# Side-chain swaps in a minibinder against acetaldehyde dehydrogenase

A protein surface that mixes aromatic side chains, acidic groups and serine-rich loops poses two problems at once. A binder has to cover the nonpolar parts, and it has to replace the hydrogen bonds that polar groups lose when water is displaced. The site considered here, on an acetaldehyde dehydrogenase from Pseudomonadota, is such a surface.

Target sequence: MVKRVVATEASLALIERLKAKHGTALMFFQSAGCCDGSAPMCYLIGELSVGRYDILLGEIGGCQFYINQSHFEYWKNTQLIIDVTSGSGSTFSLEGPENVCFITRSRLFSDEEWRTLPLLA

Starting minibinder, 85 residues: GPVEEARRVARENLKSEEARKDLIRLLAGELPIMSWERGRRVMIRVTEVEKDYLQRGKIREGFLIFSLAEEIVKKVLREVEEANQ

Modelled complex:
């Protein structure tokens, strides 16, 4: 079954390091936009509110990944691929002190994938 | 100073008076005493404000507030770190 959000090996390794440092209760929120500021932000569960306008897009590394409902409309035809880059991307996400940052890459779903996507809750 | 620079950035990049006021309210008290820990807490609050704009369908305003806040906070934090060297 195709997933709407996935993580690279590098992202999974970083998530494991963050869990070892901060505990396993981590979450992700996809910040808005198509500008340089669009970033997957990693928080401790409870730091950022999650409400009825936040879509649970999936899980990466055992952590729930959220995106705002209106923001999702811009991305609904794409798979979000969470990767890691070196340097000072979003320095205020939980990974910032590691001198790396999570980034969102994307690809369009094929027509076959689109037809098999799970319903969002 | 950093607060004056943030006001200039808000004026130049945000058309909405509401968005300009929100950006400055989020940053003004924090910029003079910036640290990584403060920047992180500020950016969580910025993300809450971003979400409010997004849920109202104001997508551009949401990501501009986040992007501008992050760039301002990063710049100020870099300046603090350089001053300590």
């Amino acid at each position: 079954m195709v997933k709407r959000v996935v993580a690279t090996e590098a992202s999974l390794a970083l998530i494991e390091r963050l869990k070892a440092k901060h505990g396993t209760a981590l979450m992700f929120f996809q910040s808005a936009g198509c500008c340089d500021g669009s970033a997957p932000m990693c928080y401790l569960i409870g730091e950022l509110s999650v409400g009825r306008y936040d879509i649970l897009l999936g899980e990466i590394g055992g952590c729930q990944f959220y995106i705002n409902q209106s923001h999702f409309e811009y991305w609904k035809n794409t798979q979000l691929i969470i990767d890691v880059t070196s340097g000072s991307g979003s320095t205020f996400s939980l990974e910032g002190p590691e001198n790396v940052c999570f980034i969102t890459r994307s690809r369009l779903f094929s027509d076959e994938e689109w037809r098999t996507l799970p319903l969002l809750a | 100073g950093p607060v004056e620079e943030a006001r200039r950035v808000a004026r130049e990049n945000l058309k909405s008076e509401e968005a300009r006021k929100d950006l400055i309210r989020l940053l003004a008290g924090e910029l003079p005493i910036m640290s990584w820990e403060r920047g992180r807490r500020v950016m969580i609050r910025v993300t809450e404000v971003e979400k409010d704009y997004l849920q109202r369908g104001k997508i551009r305003e949401g990501f501009l507030i986040f992007s501008l806040a992050e760039e301002i906070v990063k710049k100020v934090l870099r300046e603090v770190e350089e001053a300590n060297q």

All structures and binding outcomes here are computed predictions, and none has been measured. The binder meets the target mainly through its helices 3 and 4. Each mutant is made from the best design so far and compared with it. Target residues are marked as such, and all others belong to the binder.

## W36L/R40L

W36L/R40L against the best design so far, here the starting design, gives a large predicted advantage to the latter. On helix 3, W36 lies against target F92 and P97 and hydrogen-bonds to the target T91 backbone. R40 forms a salt bridge with target E47 and bonds to the target F92 backbone. Leucine side chains can make none of these polar links, which may explain why the mutant cannot be placed reliably.

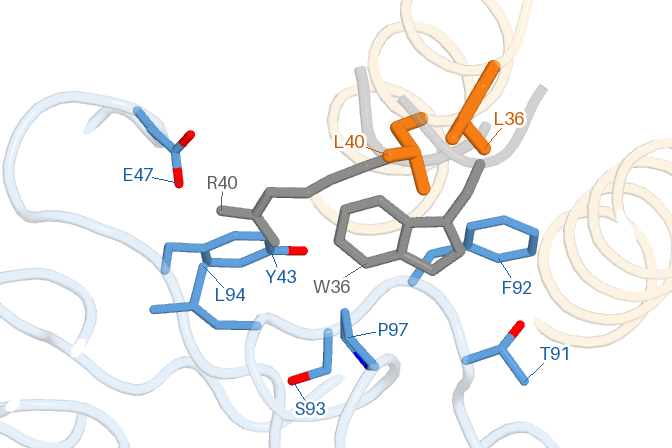
W36L/R40L overlaid on the earlier design's pose near target E47, T91, F92 and P97, with old side chains gray, new ones orange and target residues blue. These views use one predicted model apiece and draw its polar contacts as dashes; the text follows the consensus of the predictions, so the two can differ.

## E50D/I59N

Predicted affinity falls sharply following E50D/I59N. E50, on helix 3, hydrogen-bonds to target S31 and the backbone of target A32, while I59, on helix 4, touches target S70 and Y74. The mutant has no dependable pose. Aspartate may be too short for the same bonds, and asparagine offers less nonpolar surface, but the two effects cannot be separated.

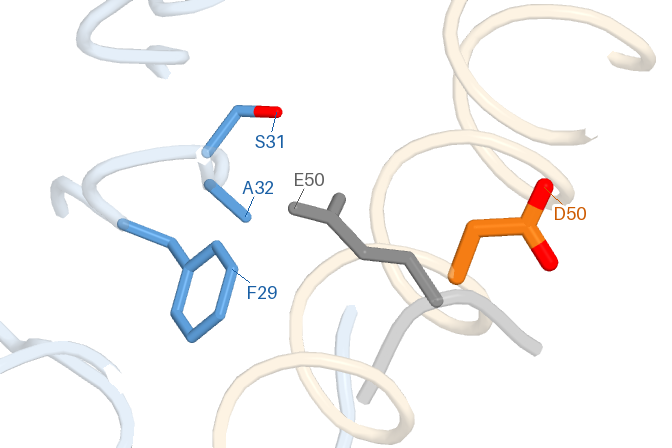
E50D overlaid on the earlier pose, beside target F29, S31 and A32.

## T47H/V73L

With T47H/V73L, the binder is predicted to bind much more readily. T47, on helix 3, touches target F29 and L48 and hydrogen-bonds to target Y43. Histidine keeps all of this and also reaches target S31 and M41. On helix 4, L73 meets target F92 as valine does, while K74 loses that contact. Both larger side chains plausibly fill space better, though neither can be credited alone. Both swaps are carried forward.

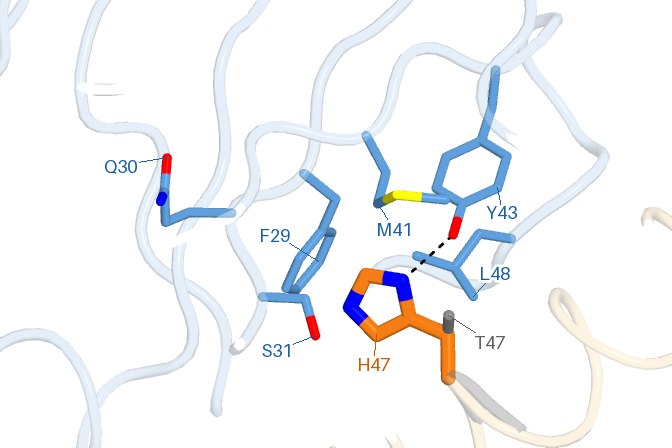
T47H among target F29, S31, M41, Y43 and L48.

## Q55I/L73A

If Q55I/L73A is introduced, binding is expected to weaken greatly. Q55, on helix 3, rests against target Y53, and L73 against target F92. No trustworthy arrangement emerges for the mutant. Alanine probably covers too little of the phenyl ring, and isoleucine may fit poorly where a polar amide sat.

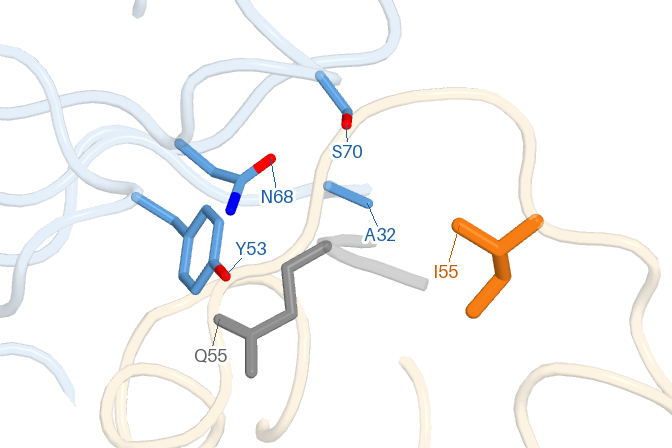
Q55I overlaid on the earlier pose, near target Y53, N68 and S70.

## I44M/I59M

I44M/I59M against the best design so far is a predicted tie. M44, on helix 3, preserves the isoleucine's contacts with target Y43 and E47. M59 gives up target Y74 and only grazes target S70 and H71. Both positions seem to tolerate a flexible nonpolar substitute, but the swaps are not kept.

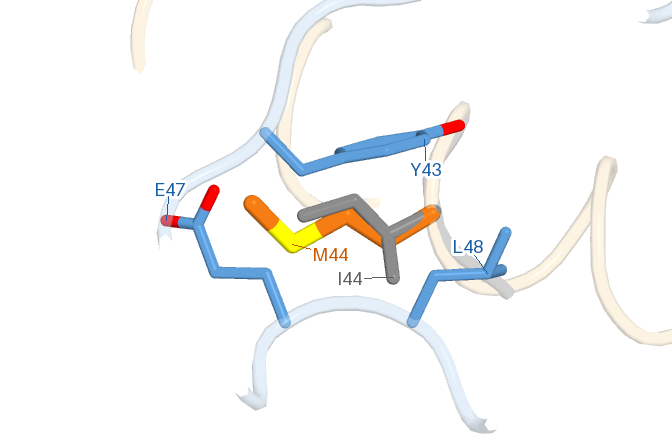
I44M beside target Y43, E47 and L48.

## R40A/F66E

Modelled affinity drops steeply after R40A/F66E. Alanine removes the guanidinium group that pairs with target E47 and bonds to the backbones of target C42 and F92. On helix 4, glutamate replaces a ring that lies against target S31 and M41. The mutant's placement is uncertain, and either the lost bonds or the cost of burying a charge could be responsible.

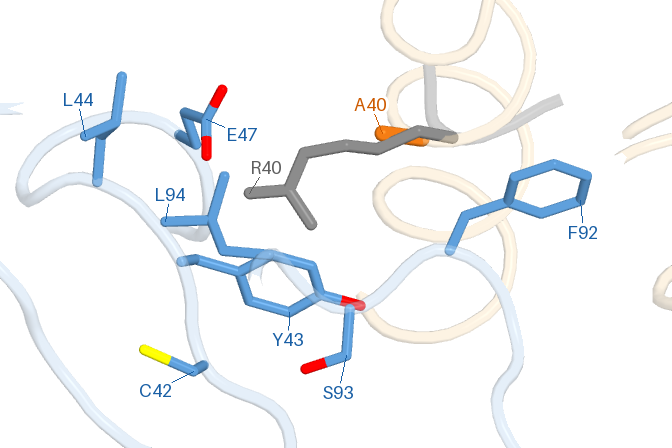
R40A near target C42, E47, F92 and L94.

## H47R/E48N

Carrying H47R/E48N, the binder is computed to bind far less readily. R47 hydrogen-bonds to target S31 and Y43 but no longer reaches target M41. Next along helix 3, the shorter N48 loses the glutamate's bonds to the side chain and backbone of target S49. E50, K51 and L54 also lose bonds to target serines, suggesting a disturbance that spreads along the helix.

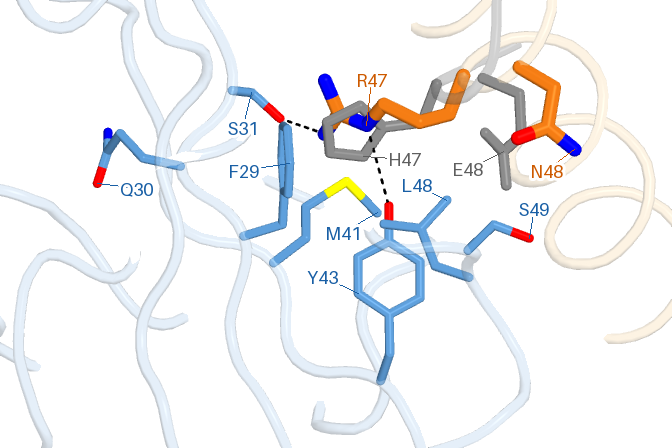
H47R/E48N with target F29, S31, M41, Y43, L48 and S49.

## M43W/F63Y

Introducing M43W/F63Y is predicted to weaken binding. W43, on helix 3, keeps the methionine's contact with target F92 and adds target M41. On helix 4, the ring at position 63 moves from target A32 and H71 to target G33 and G37. E50 loses its bond to target S31, so the extra bulk may be gaining contact at the expense of fit.

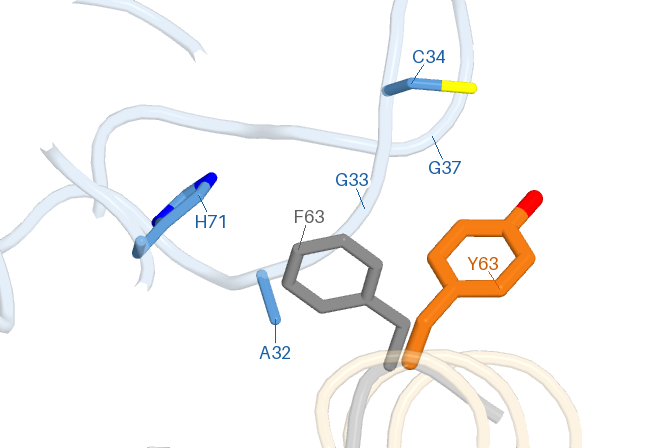
F63Y near target A32, G33, G37 and H71.

## R40E/E50I

Against R40E/E50I, the best design so far holds a large computed advantage. E40 touches target Y43 and F92 but loses the arginine's backbone bonds and its salt bridge to target E47, whose charge it now shares. I50 touches target A32 without the glutamate's hydrogen bonds. Simple contact appears to be a poor substitute for these polar pairings.

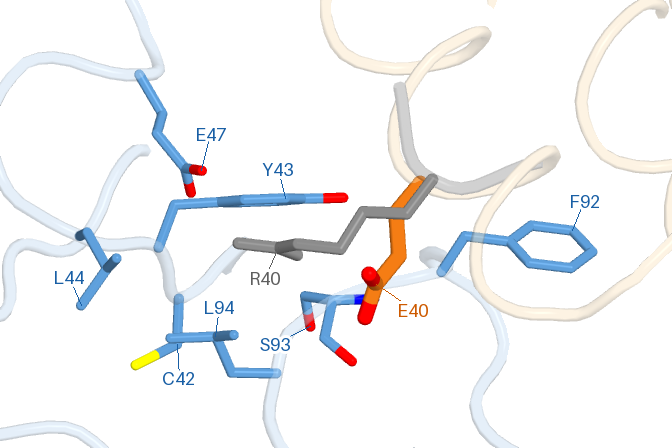
R40E beside target C42, Y43, E47 and F92.

## K51V/F66K

Predicted affinity decreases following K51V/F66K. K51, on helix 3, lies along target F29 and L48, hydrogen-bonds to target S49 and forms a salt bridge with target D54. Valine merely touches target F29 and N68, and E48 also loses its hold on target S49. K66 keeps target S31 but not target M41. Lost polar links and lost aromatic cover may both contribute.

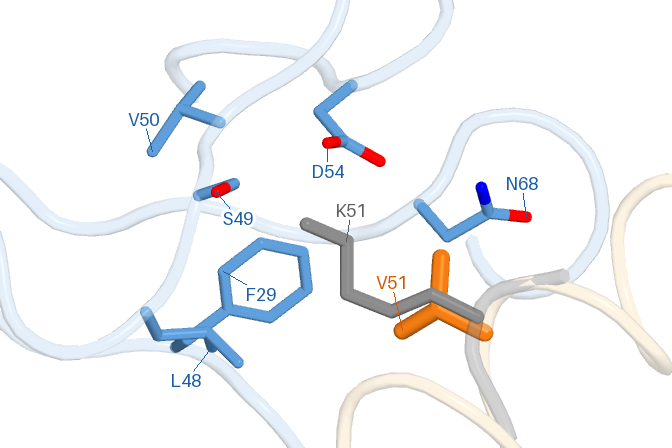
K51V among target F29, S49, D54 and N68.

## G39D/E50K

With G39D/E50K, the binder is expected to bind much less readily. On helix 3, D39 puts an acidic side chain against target F92, which glycine scarcely reaches. K50 touches target A32 but lacks the bonds to target S31 and A32, presumably because an ammonium group cannot accept hydrogen bonds as a carboxylate does. I59 also parts from target Y74.

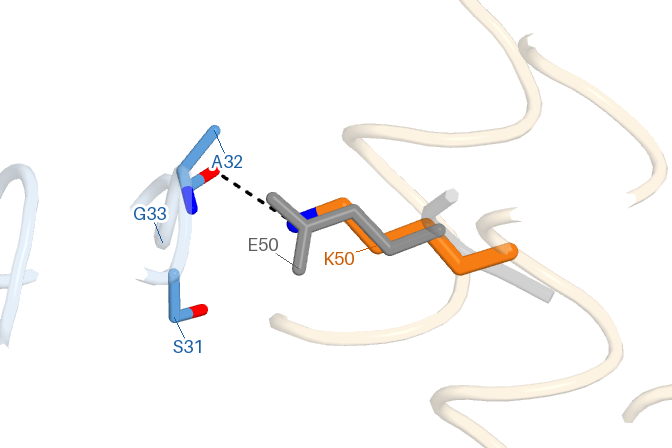
E50K beside target S31, A32 and G33.

## L54F/F66D

If L54F/F66D is introduced, modelled binding weakens severely. L54, on helix 3, sits against target N68 and bonds through its backbone to target S70, while F66 covers target S31 and M41. The mutant yields no reliable complex. Phenylalanine may crowd position 54, and aspartate is probably a poor neighbour for the target's methionine.

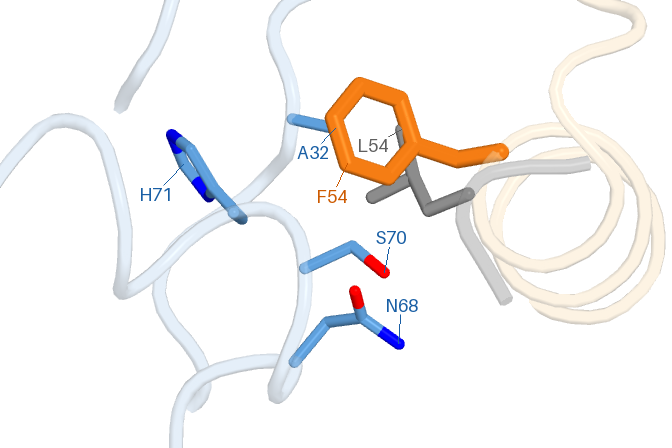
L54F near target A32, N68, S70 and H71.

## G39I/L54S

The predicted comparison with G39I/L54S favors the best design so far. I39 gains contact with target F92, and S54 keeps both the contact with target N68 and the backbone bond to target S70. These local contacts do not explain the decline. Elsewhere, E37 approaches the like-charged target E47 and F63 leaves target H71, either of which might matter.

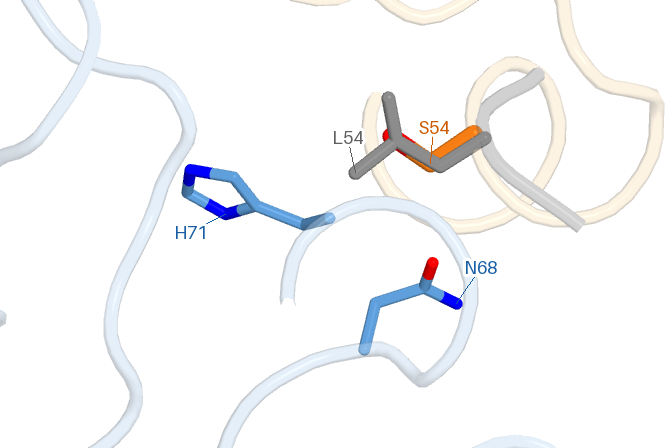
L54S beside target N68 and H71.

## K51H/L73K

Computed affinity decreases greatly after K51H/L73K. H51 keeps target F29, but trades the salt bridge with target D54 for a hydrogen bond and loses target L48 and S49. K73 leaves target F92 and only brushes target S90. The binder shifts, and H47 loses target F29 and S31, which suggests that the original pair helps hold the helices in register.

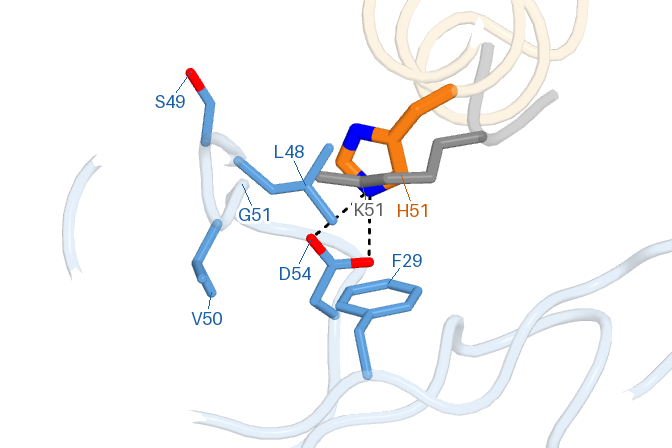
K51H among target F29, L48, S49 and D54.

## E48F/L54K

Bearing E48F/L54K, the binder is predicted to bind far less readily. Phenylalanine cannot reproduce the hydrogen bonds from E48 to target S49, and lysine brings a charge to where leucine meets target N68. Either could be costly, but the mutant's position is too uncertain to show how.

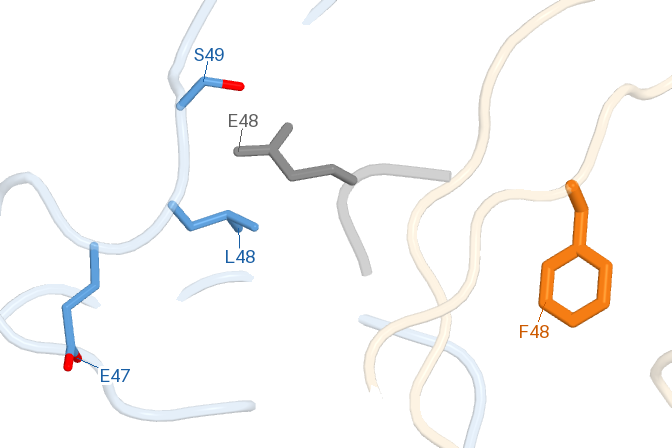
E48F overlaid on the earlier pose, beside target E47, L48 and S49.

## Q55N/K74A

If Q55N/K74A is introduced, binding is expected to improve. The shorter amide of N55 stays against target Y53 and adds a hydrogen bond to target N68. On helix 4, A74 gives up the lysine's bond to the target G89 backbone and most of its contact with target T91. E70 now bonds to both the backbone and side chain of target T91, while K51 loses target L48. The new bonds plausibly outweigh the losses, although neither swap is tested alone. Both are carried forward alongside T47H/V73L.

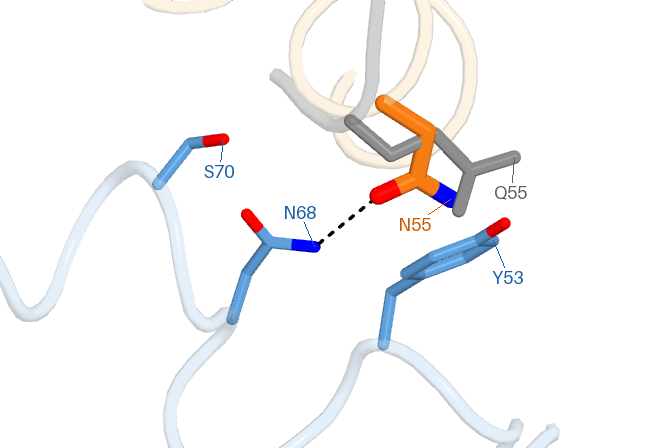
Q55N with target Y53, N68 and S70.

## H47W/E50F

H47W/E50F is at a predicted disadvantage against the best design so far. W47 gains target Q30 but loses target M41 and Y43, including the hydrogen bond to the latter. F50 touches target A32 without bonding to its backbone, and E48 loses its bond to the target S49 backbone. The larger rings seem to cost more in polar pairing than they return in surface.

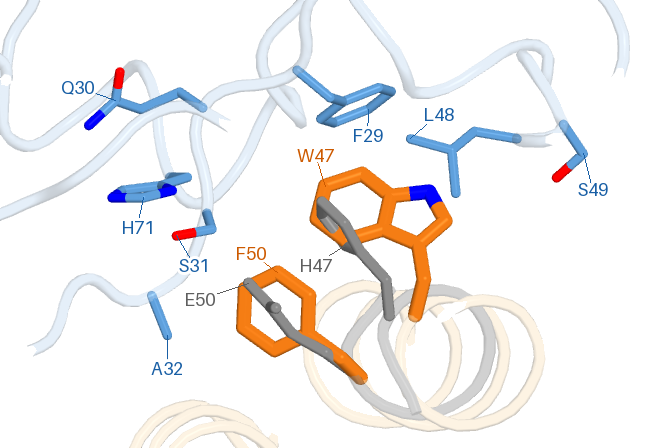
H47W/E50F near target F29, Q30, S31, A32 and L48.

## E70G/L73I

Predicted affinity is roughly maintained following E70G/L73I. Glycine loses the bonds from E70 to target T91, while I73 keeps the contact with target F92. W36 and R40 lose bonds to the backbones of target T91 and C42, respectively, but S67 gains one to that of target C34, and F66 reaches target T91. These changes may offset one another. The swaps are not kept.

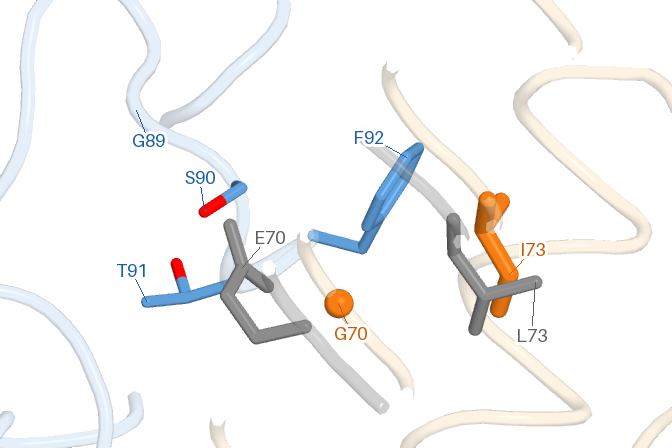
E70G/L73I beside target G89, S90, T91 and F92.

## E70R/L77E

With E70R/L77E, the modelled binder binds less readily. R70 touches target T91 without the glutamate's hydrogen bonds, and W36 loses its bond to that residue too. On helix 4, E77 hardly reaches target F92, which leucine helps to cover. Since the mutant with G70 fares about as well without the glutamate, the likelier causes are the lost leucine or the arginine's own bulk and charge.

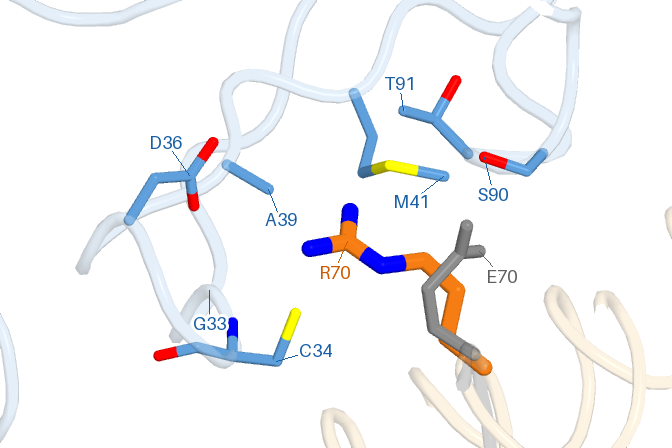
E70R near target D36, M41, S90 and T91.

## What this target wants from a binder

The best design overall carries T47H/Q55N/V73L/K74A. It is predicted to bind far better than the start, and its interface is modelled with confidence.

Final sequence: GPVEEARRVARENLKSEEARKDLIRLLAGELPIMSWERGRRVMIRVHEVEKDYLNRGKIREGFLIFSLAEEILAKVLREVEEANQ

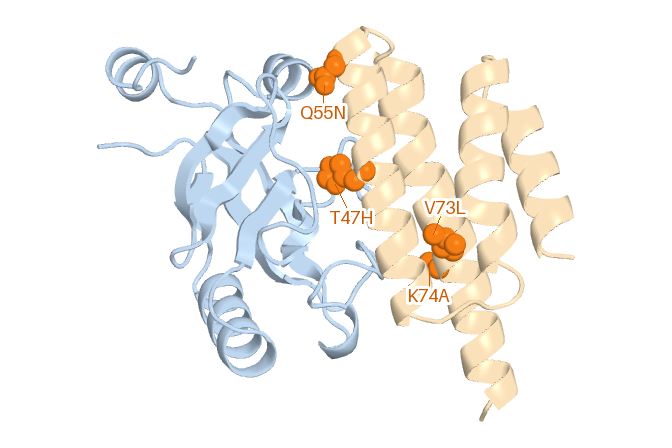
The final complex, with the target pale blue, the binder pale orange and the side chains of T47H/Q55N/V73L/K74A as orange spheres.

Because the swaps come in pairs, the preferences of single positions remain inferences. The predictions favor a nonpolar enclosure around target F92, built from M34, W36, M43, L73 and L77, with F66 covering target M41 nearby. Position 73 appears to suit leucine or isoleucine, and positions 44 and 59 tolerate methionine.

Along helix 3, the predictions favor polar side chains of matched length and charge. R40 and K51 pair with target E47 and D54, while E48 and E50 hydrogen-bond to the target loops at S49 and A32. Histidine at 47 lies among target F29, M41 and L48 while bonding to target Y43, and asparagine at 55 reaches target N68. Leucine at 54 and phenylalanine at 63 complete the favored set, and a small residue suffices at 74.

The predictions disfavor mutants that put a charge at 66, 73 or 77, shrink 73 to alanine, or replace the charged residues at 40, 48, 50 and 51. Mutants with bulkier side chains at 43, 47, 54 or 63 than the final design has also fare worse. Added contact appears most useful where the surrounding hydrogen bonds and salt bridges are preserved.